User: The target is a bacterial helix-turn-helix domain-containing protein: MEPITMRVPEACRYVGISRSTLYVLIADGEIEIVKLGSSTLVLTDSLRKLIDRRREPTSDHAAKRDASVN

The starting binder is a nanobody: EVQLLESGGGEVQPGGSLRLSCAASGFTFSSYIMSWYRQAPGKQREWVSTIFTDGDAFYAESVKGRFTISRDNAKNTLYLQMSSLRAEDTAVYYCARGAKQGRYDDRRGLRVWGQGTLVTVKP

Predicted structure:
Amino acid sequence: MEPITMRVPEACRYVGISRSTLYVLIADGEIEIVKLGSSTLVLTDSLRKLIDRRREPTSDHAAKRDASVN
Amino acid sequence: EVQLLESGGGEVQPGGSLRLSCAASGFTFSSYIMSWYRQAPGKQREWVSTIFTDGDAFYAESVKGRFTISRDNAKNTLYLQMSSLRAEDTAVYYCARGAKQGRYDDRRGLRVWGQGTLVTVKP
Repeated sequence: MEPITMRVPEACRYVGISRSTLYVLIADGEIEIVKLGSSTLVLTDSLRKLIDRRREPTSDHAAKRDASVN
Repeated sequence: EVQLLESGGGEVQPGGSLRLSCAASGFTFSSYIMSWYRQAPGKQREWVSTIFTDGDAFYAESVKGRFTISRDNAKNTLYLQMSSLRAEDTAVYYCARGAKQGRYDDRRGLRVWGQGTLVTVKP
């Protein structure tokens, strides 16, 4: 059973990325967070969804946006 | 059409303060995560701060305690209050629209950028 949320250092370890990368992903909305009091908590499910999305070829955009589409 | 227009940049002495503004239009501002980034000459653009729709805010370590991000959803405006400015803060500052909060789905590859406002901290 994994936690519903984790702090930023744990989230970085969980997905294997730097804090700077994590903050960029948060800013881009790829990862959801909540603030609980003074704590910043990363939703574990959003981390899993991020990884799941990245396991497919880099983008549906590239696969669907060959030069003939336009 | 989504538009972001930064203003409030300028020259300031070390230790001084500036307030940047970003006027947003063409989308439901109150529903989106908003951020500030900056880019110094010859360096990569770096994340500065992010604010969620309810005012929760996060900061790069280099600016924590000196910068405050805020938003006024009634005015569709994002702010960055900068204090205790240092020469290292000299950069072009960019407003960025992130994702619509509450719906984390596959992004279509676009973070929306403003054109930037220059902040120069004199030596």

Where do they meet?

Reply: All structures and outcomes here are computed predictions, assessed at the interface, rather than measurements. Numbering is sequential along each chain, with no antibody scheme.

The binder's framework Trp47 rests against Tyr23 and Val24 on a target helix. In CDR2, Phe58 also meets target Tyr23, Phe52 covers target Ile26 and Ile33, and Asp56 lies against Lys35 on a target strand. In CDR3, Tyr104 contacts target Glu32, and Arg111 forms a salt bridge with target Asp28. This design is the first incumbent, the running best on which each swap is made.

User: What does Arg108Lys do?

Reply: It scores level with the incumbent, which stays. The CDR3 arginine has no lasting target contact, while lysine keeps the charge and reaches target Gly29. Binder Phe52 also gains target Lys35, without evident benefit.

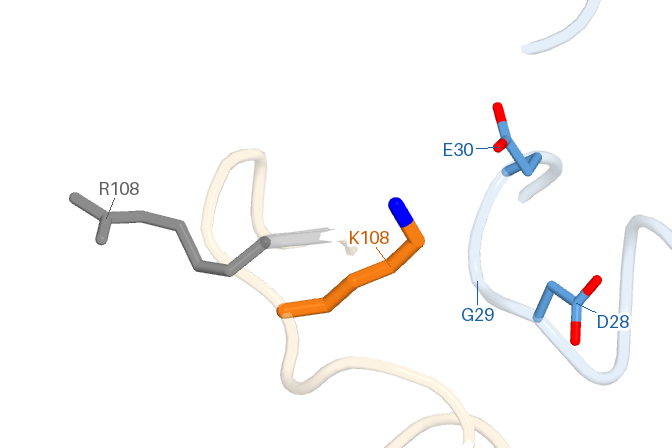
Arg108Lys is overlaid near target Asp28, Gly29 and Glu30, with the old side chain gray, the new orange and the target blue. Dashes in these pictures mark polar contacts in a single prediction; only those that persist from model to model count as bonds in the text.

User: And Phe52Gln with Arg108Gln?

Reply: Another tie, so neither is kept. Gln52 only grazes the target isoleucines that phenylalanine covers, while Gln108 gains a hydrogen bond to target Glu30. A polar gain may offset lost hydrophobic packing.

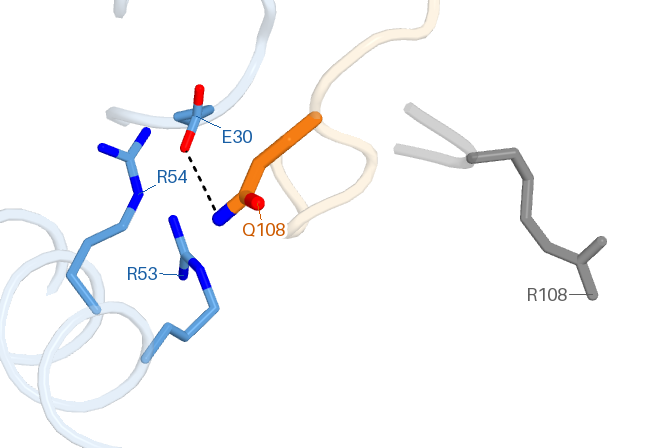
Arg108Gln is overlaid near target Glu30, Arg53 and Arg54.

User: What about Asp105Asn?

Reply: It outperforms the incumbent in silico and is kept. The pose shifts, and this previously unengaged CDR3 position now brushes Gly29 and Glu30 in a target loop. Removing a negative charge plausibly eases the approach to that acidic stretch.

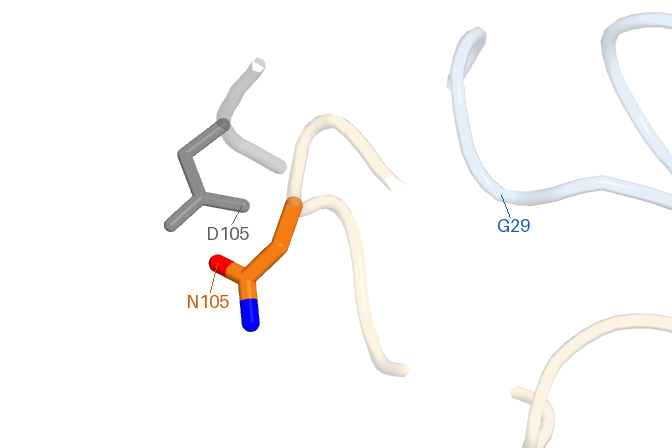
Asp105Asn is shown beside target Gly29.

User: How does Ser35Phe fare?

Reply: It scores far below the incumbent. The small CDR1 serine just reaches target Ala27, and with phenylalanine the binder cannot be placed reliably. The ring may be too bulky to fit against the helix.

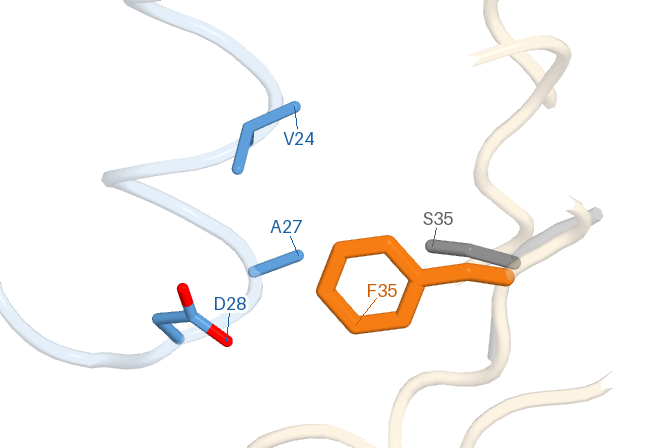
Ser35Phe appears with target Val24, Ala27 and Asp28.

User: And Ser35Gln?

Reply: This design underperforms in silico and is dropped. Serine's light touch on target Ala27 again gives way to an uncertain pose. Glutamine is polar like serine but longer, which suggests that size is the problem.

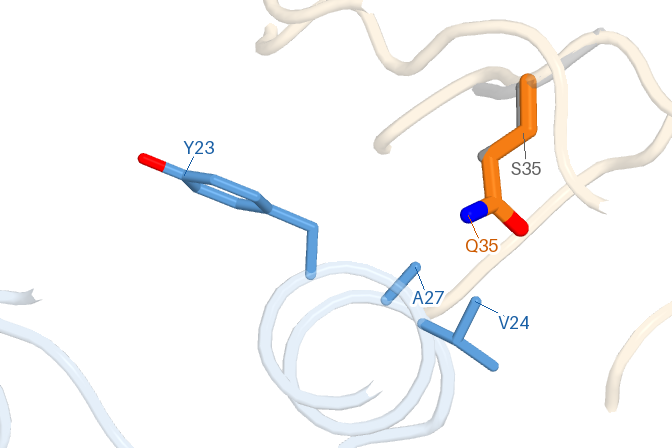
Ser35Gln appears with target Tyr23, Val24 and Ala27.

User: What of Ser31Asn, Gly102Pro and Arg108Asp together?

Reply: They score below the incumbent. None of these CDR1 and CDR3 positions holds the target before or after, but the pose moves. Binder Tyr37 loses target Val24, and binder Glu61 loses its salt bridge to target Arg19, although binder Lys64 also escapes that arginine's like charge. The harm seems indirect and cannot be assigned to one swap.

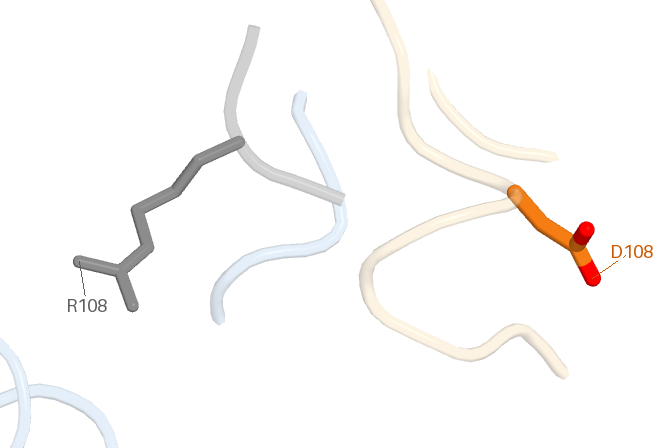
Arg108Asp is overlaid, with no target residue close enough to draw.

User: Ile33Trp with Arg111Asn?

Reply: The pair scores far below the incumbent. Binder Ile33, in CDR1, sits against target Ala27, and Arg111 pairs with target Asp28, whereas the variant has no trustworthy pose. Crowding by tryptophan, loss of the positive charge, or both could be responsible.

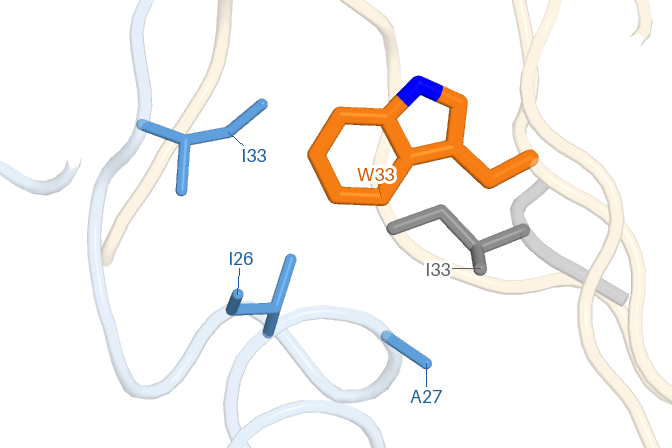
Binder Ile33Trp is shown with target Ile26, Ala27 and Ile33.

User: How about Phe58Trp with Asp106Pro?

Reply: This design scores above the incumbent and replaces it. The larger ring keeps target Tyr23 and Thr40 and adds Ile26, while Pro106 meets target Arg53, which aspartate does not hold. As the pose shifts, binder Tyr104 gains target Ser46, and binder Asp54 loses a salt bridge to target Lys35. Broader packing or a stiffer CDR3 may help, but the swaps cannot be separated.

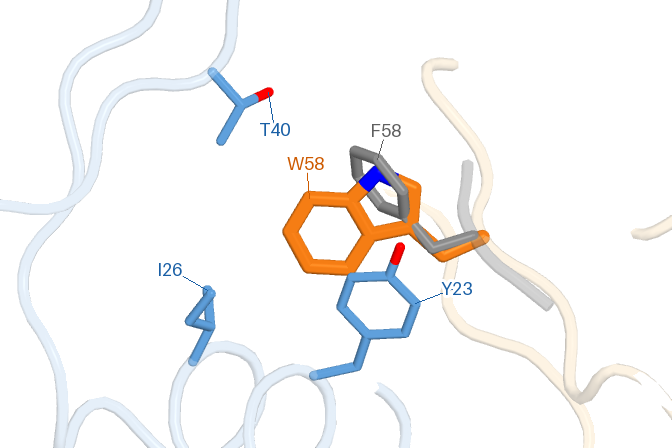
Phe58Trp is shown among target Tyr23, Ile26 and Thr40.

User: What does Leu110Arg do?

Reply: It scores about the same and is not kept. The pose moves, but neither side chain at this CDR3 position engages the target.

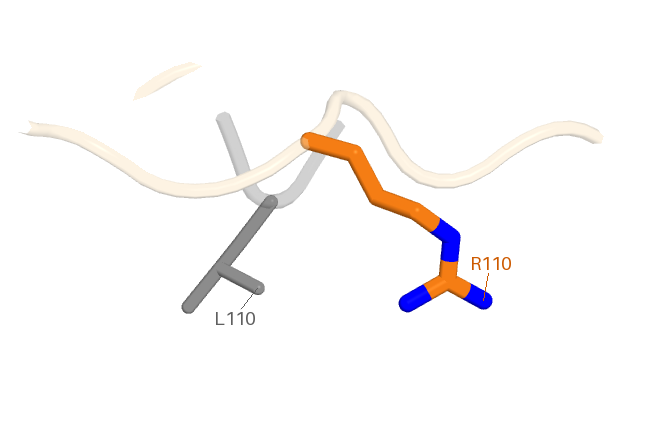
Leu110Arg is shown with no target residue in drawing range.

User: And Trp58Tyr with Asn105Gly?

Reply: They tie with the incumbent, which stays. Tyr58 keeps target Tyr23 and Thr40, giving up Ile26 but hydrogen bonding to Thr40. Gly105 retains asparagine's backbone hydrogen bond to target Gly29, which needs no side chain. In the shifted pose, binder Tyr104 trades target Ser46 for Gly29.

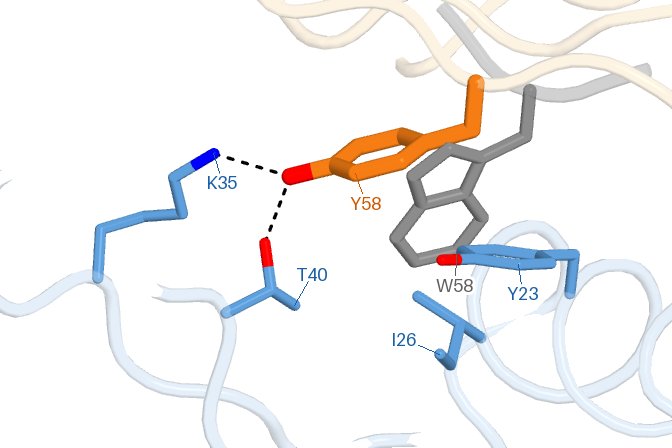
Trp58Tyr appears with target Tyr23, Ile26, Lys35 and Thr40.

User: Trp58Met with Arg111His?

Reply: The design underperforms in silico by a wide margin. The pose shifts, and Met58 keeps only target Tyr23. His111 touches and hydrogen bonds to target Asp28, but arginine's salt bridge is gone, as are its contacts with target Ser68. A shorter, mostly neutral histidine may be a poor partner for that acid, though either swap could contribute.

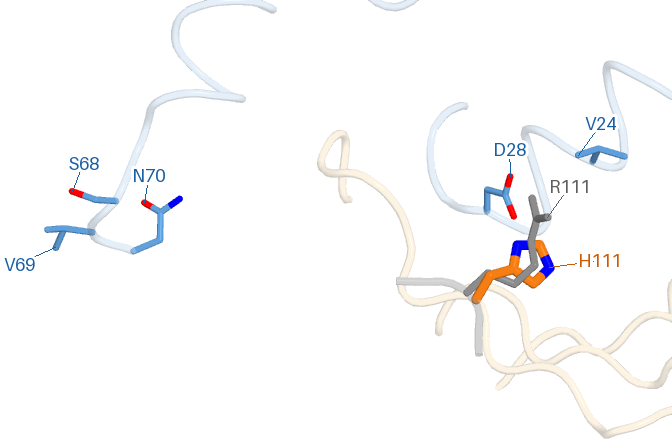
Arg111His is shown with target Val24, Asp28 and Ser68 to Asn70.

User: What about Ile33Met, Trp58Val and Leu110Arg?

Reply: Together they score above the incumbent, and all are carried forward. Flexible Met33 adds target Ile26 to Ala27, Val58 keeps only target Tyr23, and position 110 remains unengaged. With a shift in pose, the backbone of binder Tyr59 hydrogen bonds to target Arg19, while Asn105 loses its bond to target Gly29.

Methionine may take over tryptophan's cover of target Ile26. Position 58 evidently can do without a ring here, which casts more suspicion on Arg111His in the previous design.

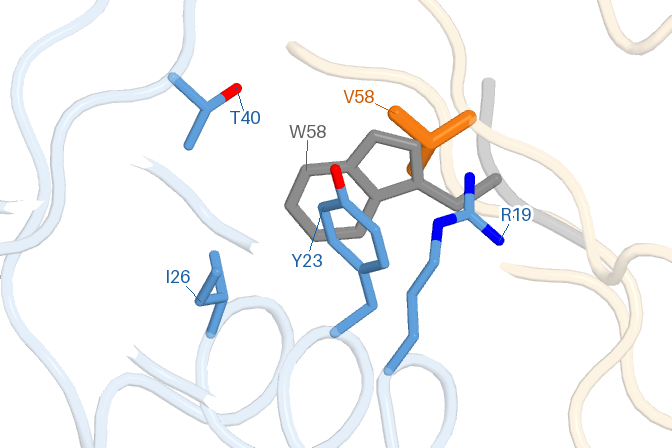
Trp58Val appears with target Arg19, Tyr23, Ile26 and Thr40.

User: How does Pro106Ala fare?

Reply: It scores on a par with the incumbent, so proline stays. Alanine only skims target Arg53, where proline rests against it, suggesting that neither this packing nor the rigid ring is essential.

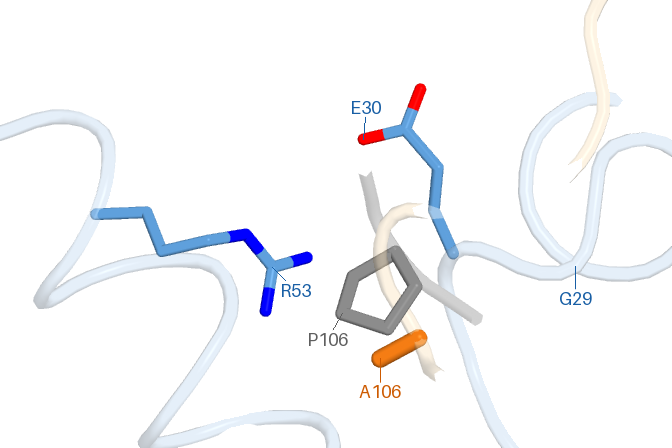
Pro106Ala is shown near target Gly29, Glu30 and Arg53.

User: And Ser35Thr, Asn105Glu and Arg111Gly?

Reply: That combination underperforms in silico. Thr35 grazes target Ala27 as serine does, Glu105 restores the backbone bond to target Gly29, and binder Tyr104 gains target Glu30. However, Gly111 abandons target Asp28, and binder Met33, Phe52 and Ala99 lose their packing against target Ala27, Ile26 and Asp28, respectively. The missing salt bridge is a plausible cause, though it is not isolated.

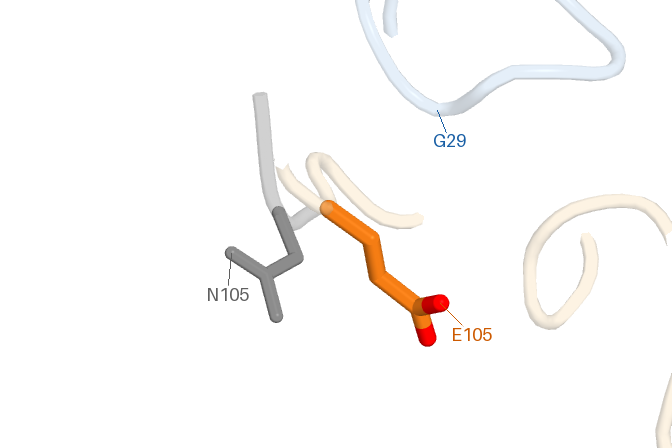
Asn105Glu is shown beside target Gly29.

User: Ala99Tyr with Tyr104Phe?

Reply: These CDR3 swaps score far below the incumbent. Tyr99 keeps the backbone hydrogen bond to target Ala27 but leans on Gly29 instead of Asp28. Phe104 keeps target Ile31 and Glu32 and adds Glu30, but loses Ser46 and tyrosine's hydrogen bond to Arg53. Binder Met33 also leaves target Ala27, and Phe52 trades target Ile26 for Tyr23. Added bulk or the missing hydroxyl may unsettle the fit.

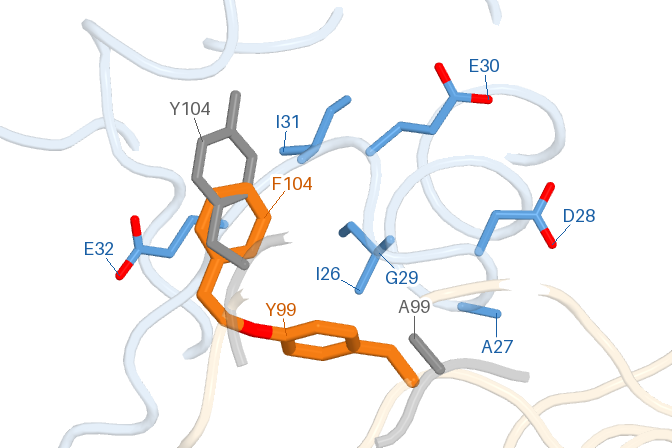
Tyr104Phe and Ala99Tyr appear along target Ile26 to Glu32.

User: What of Ser35Met with Arg107Lys?

Reply: The pair scores below the incumbent. Met35 makes fuller contact with target Ala27 than serine does, but binder Phe52 loses target Ile26. Position 107 holds nothing either way. As with the other swaps at 35, a larger side chain may crowd the helix.

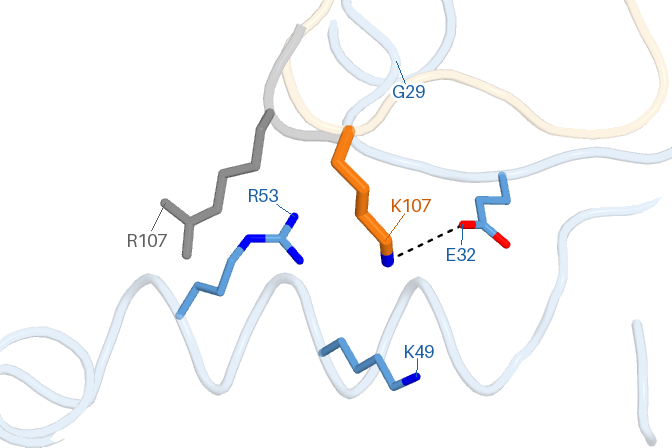
Arg107Lys is overlaid near target Gly29, Glu32, Lys49 and Arg53.

User: What does Gly109Asp do?

Reply: It underperforms in silico. Neither residue engages the target, yet binder Phe52 and Ala99 lose their packing against target Ile26 and Asp28. CDR3 may need glycine's flexibility here, or tolerate a charge poorly at this spot.

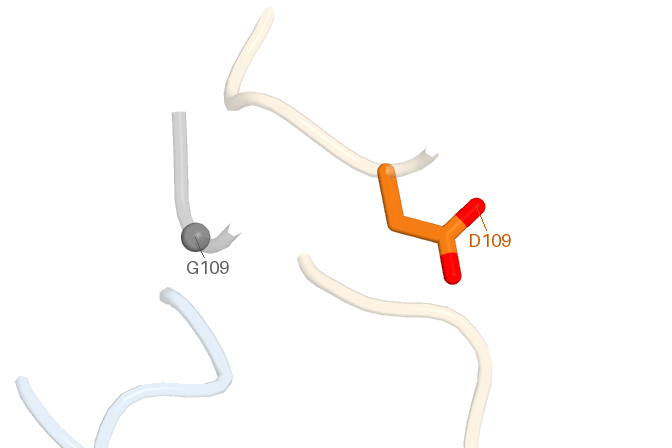
Gly109Asp is overlaid, with no target residue near enough to draw.

User: And Lys100Glu?

Reply: It scores above the incumbent and takes its place. The swap reverses a charge in CDR3, but neither side chain has a persistent target partner, so the contacts do not explain the gain.

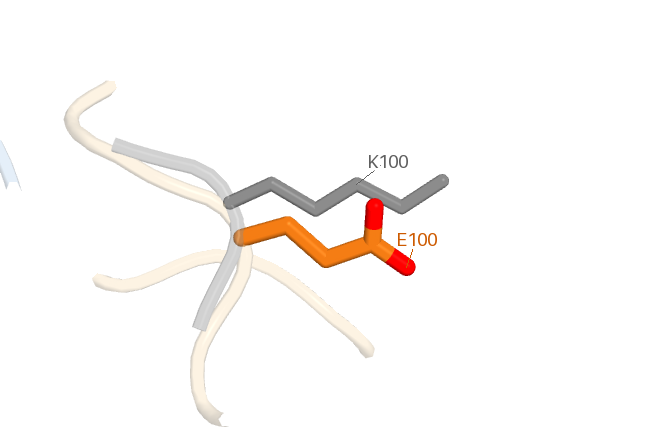
Lys100Glu is shown with no target residue in drawing range.

User: How about Thr50Ala, Val58Ile and Gly98Arg?

Reply: They score far below the incumbent. Binder Thr50 and Gly98 both lie at the edge of contact with target Ala27, and Val58 meets target Tyr23, but the variant cannot be placed with confidence. Arginine may overfill the space around Ala27, although the other swaps could share the blame.

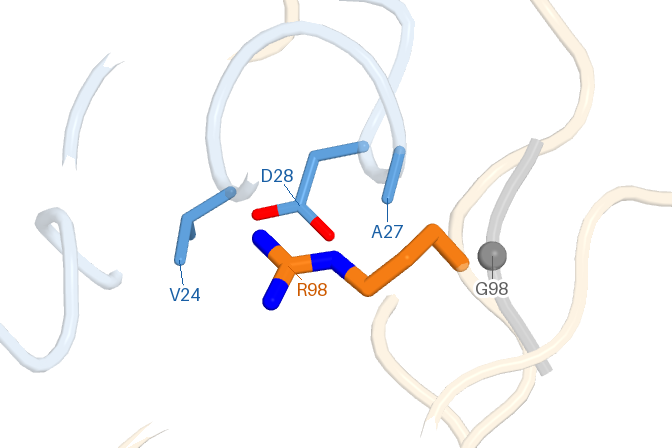
Gly98Arg is laid onto the earlier pose near target Val24, Ala27 and Asp28.

User: Which design is best overall?

Reply: It carries Ile33Met, Phe58Val, Lys100Glu, Asp105Asn, Asp106Pro and Leu110Arg. It scores far above the start, with moderate confidence in its predicted interface.

Its sequence is: EVQLLESGGGEVQPGGSLRLSCAASGFTFSSYMMSWYRQAPGKQREWVSTIFTDGDAVYAESVKGRFTISRDNAKNTLYLQMSSLRAEDTAVYYCARGAEQGRYNPRRGRRVWGQGTLVTVKP

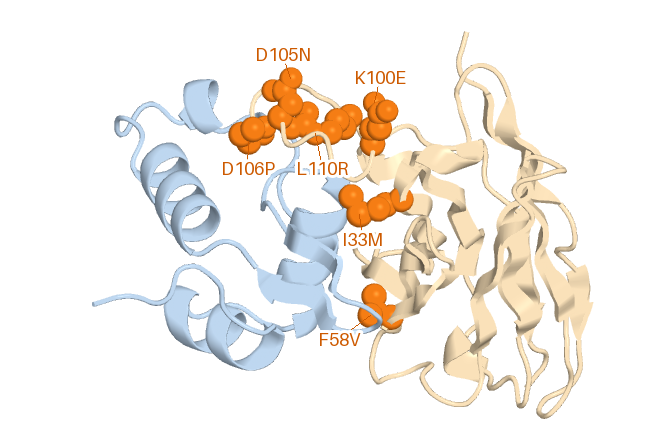
The final complex shows the target in pale blue, the binder in pale orange and the changed side chains as orange spheres.

User: What does this target want from a binder?

Reply: The predictions favor hydrophobic cover for target Tyr23, Val24, Ile26 and Ala27, supplied by binder Met33, Tyr37, Trp47, Phe52 and Val58. Position 58 can be aromatic or valine, depending on its neighbors. Around that patch, binder Asp56, Glu61 and Arg111 pair with the opposite charges of target Lys35, Arg19 and Asp28. In CDR3, the favored design has a small Ala99 with its backbone bonded to target Ala27, Tyr104 against target Ile31, Glu32 and Ser46, neutral asparagine at 105 and, for unclear reasons, glutamate at 100.

The predictions argue against enlarging binder Ser35 or placing aspartate at 109. They also disfavor designs that replace Arg111 or Tyr104, or put very bulky residues at binder positions 33, 98 or 99, although that evidence comes only from combined swaps.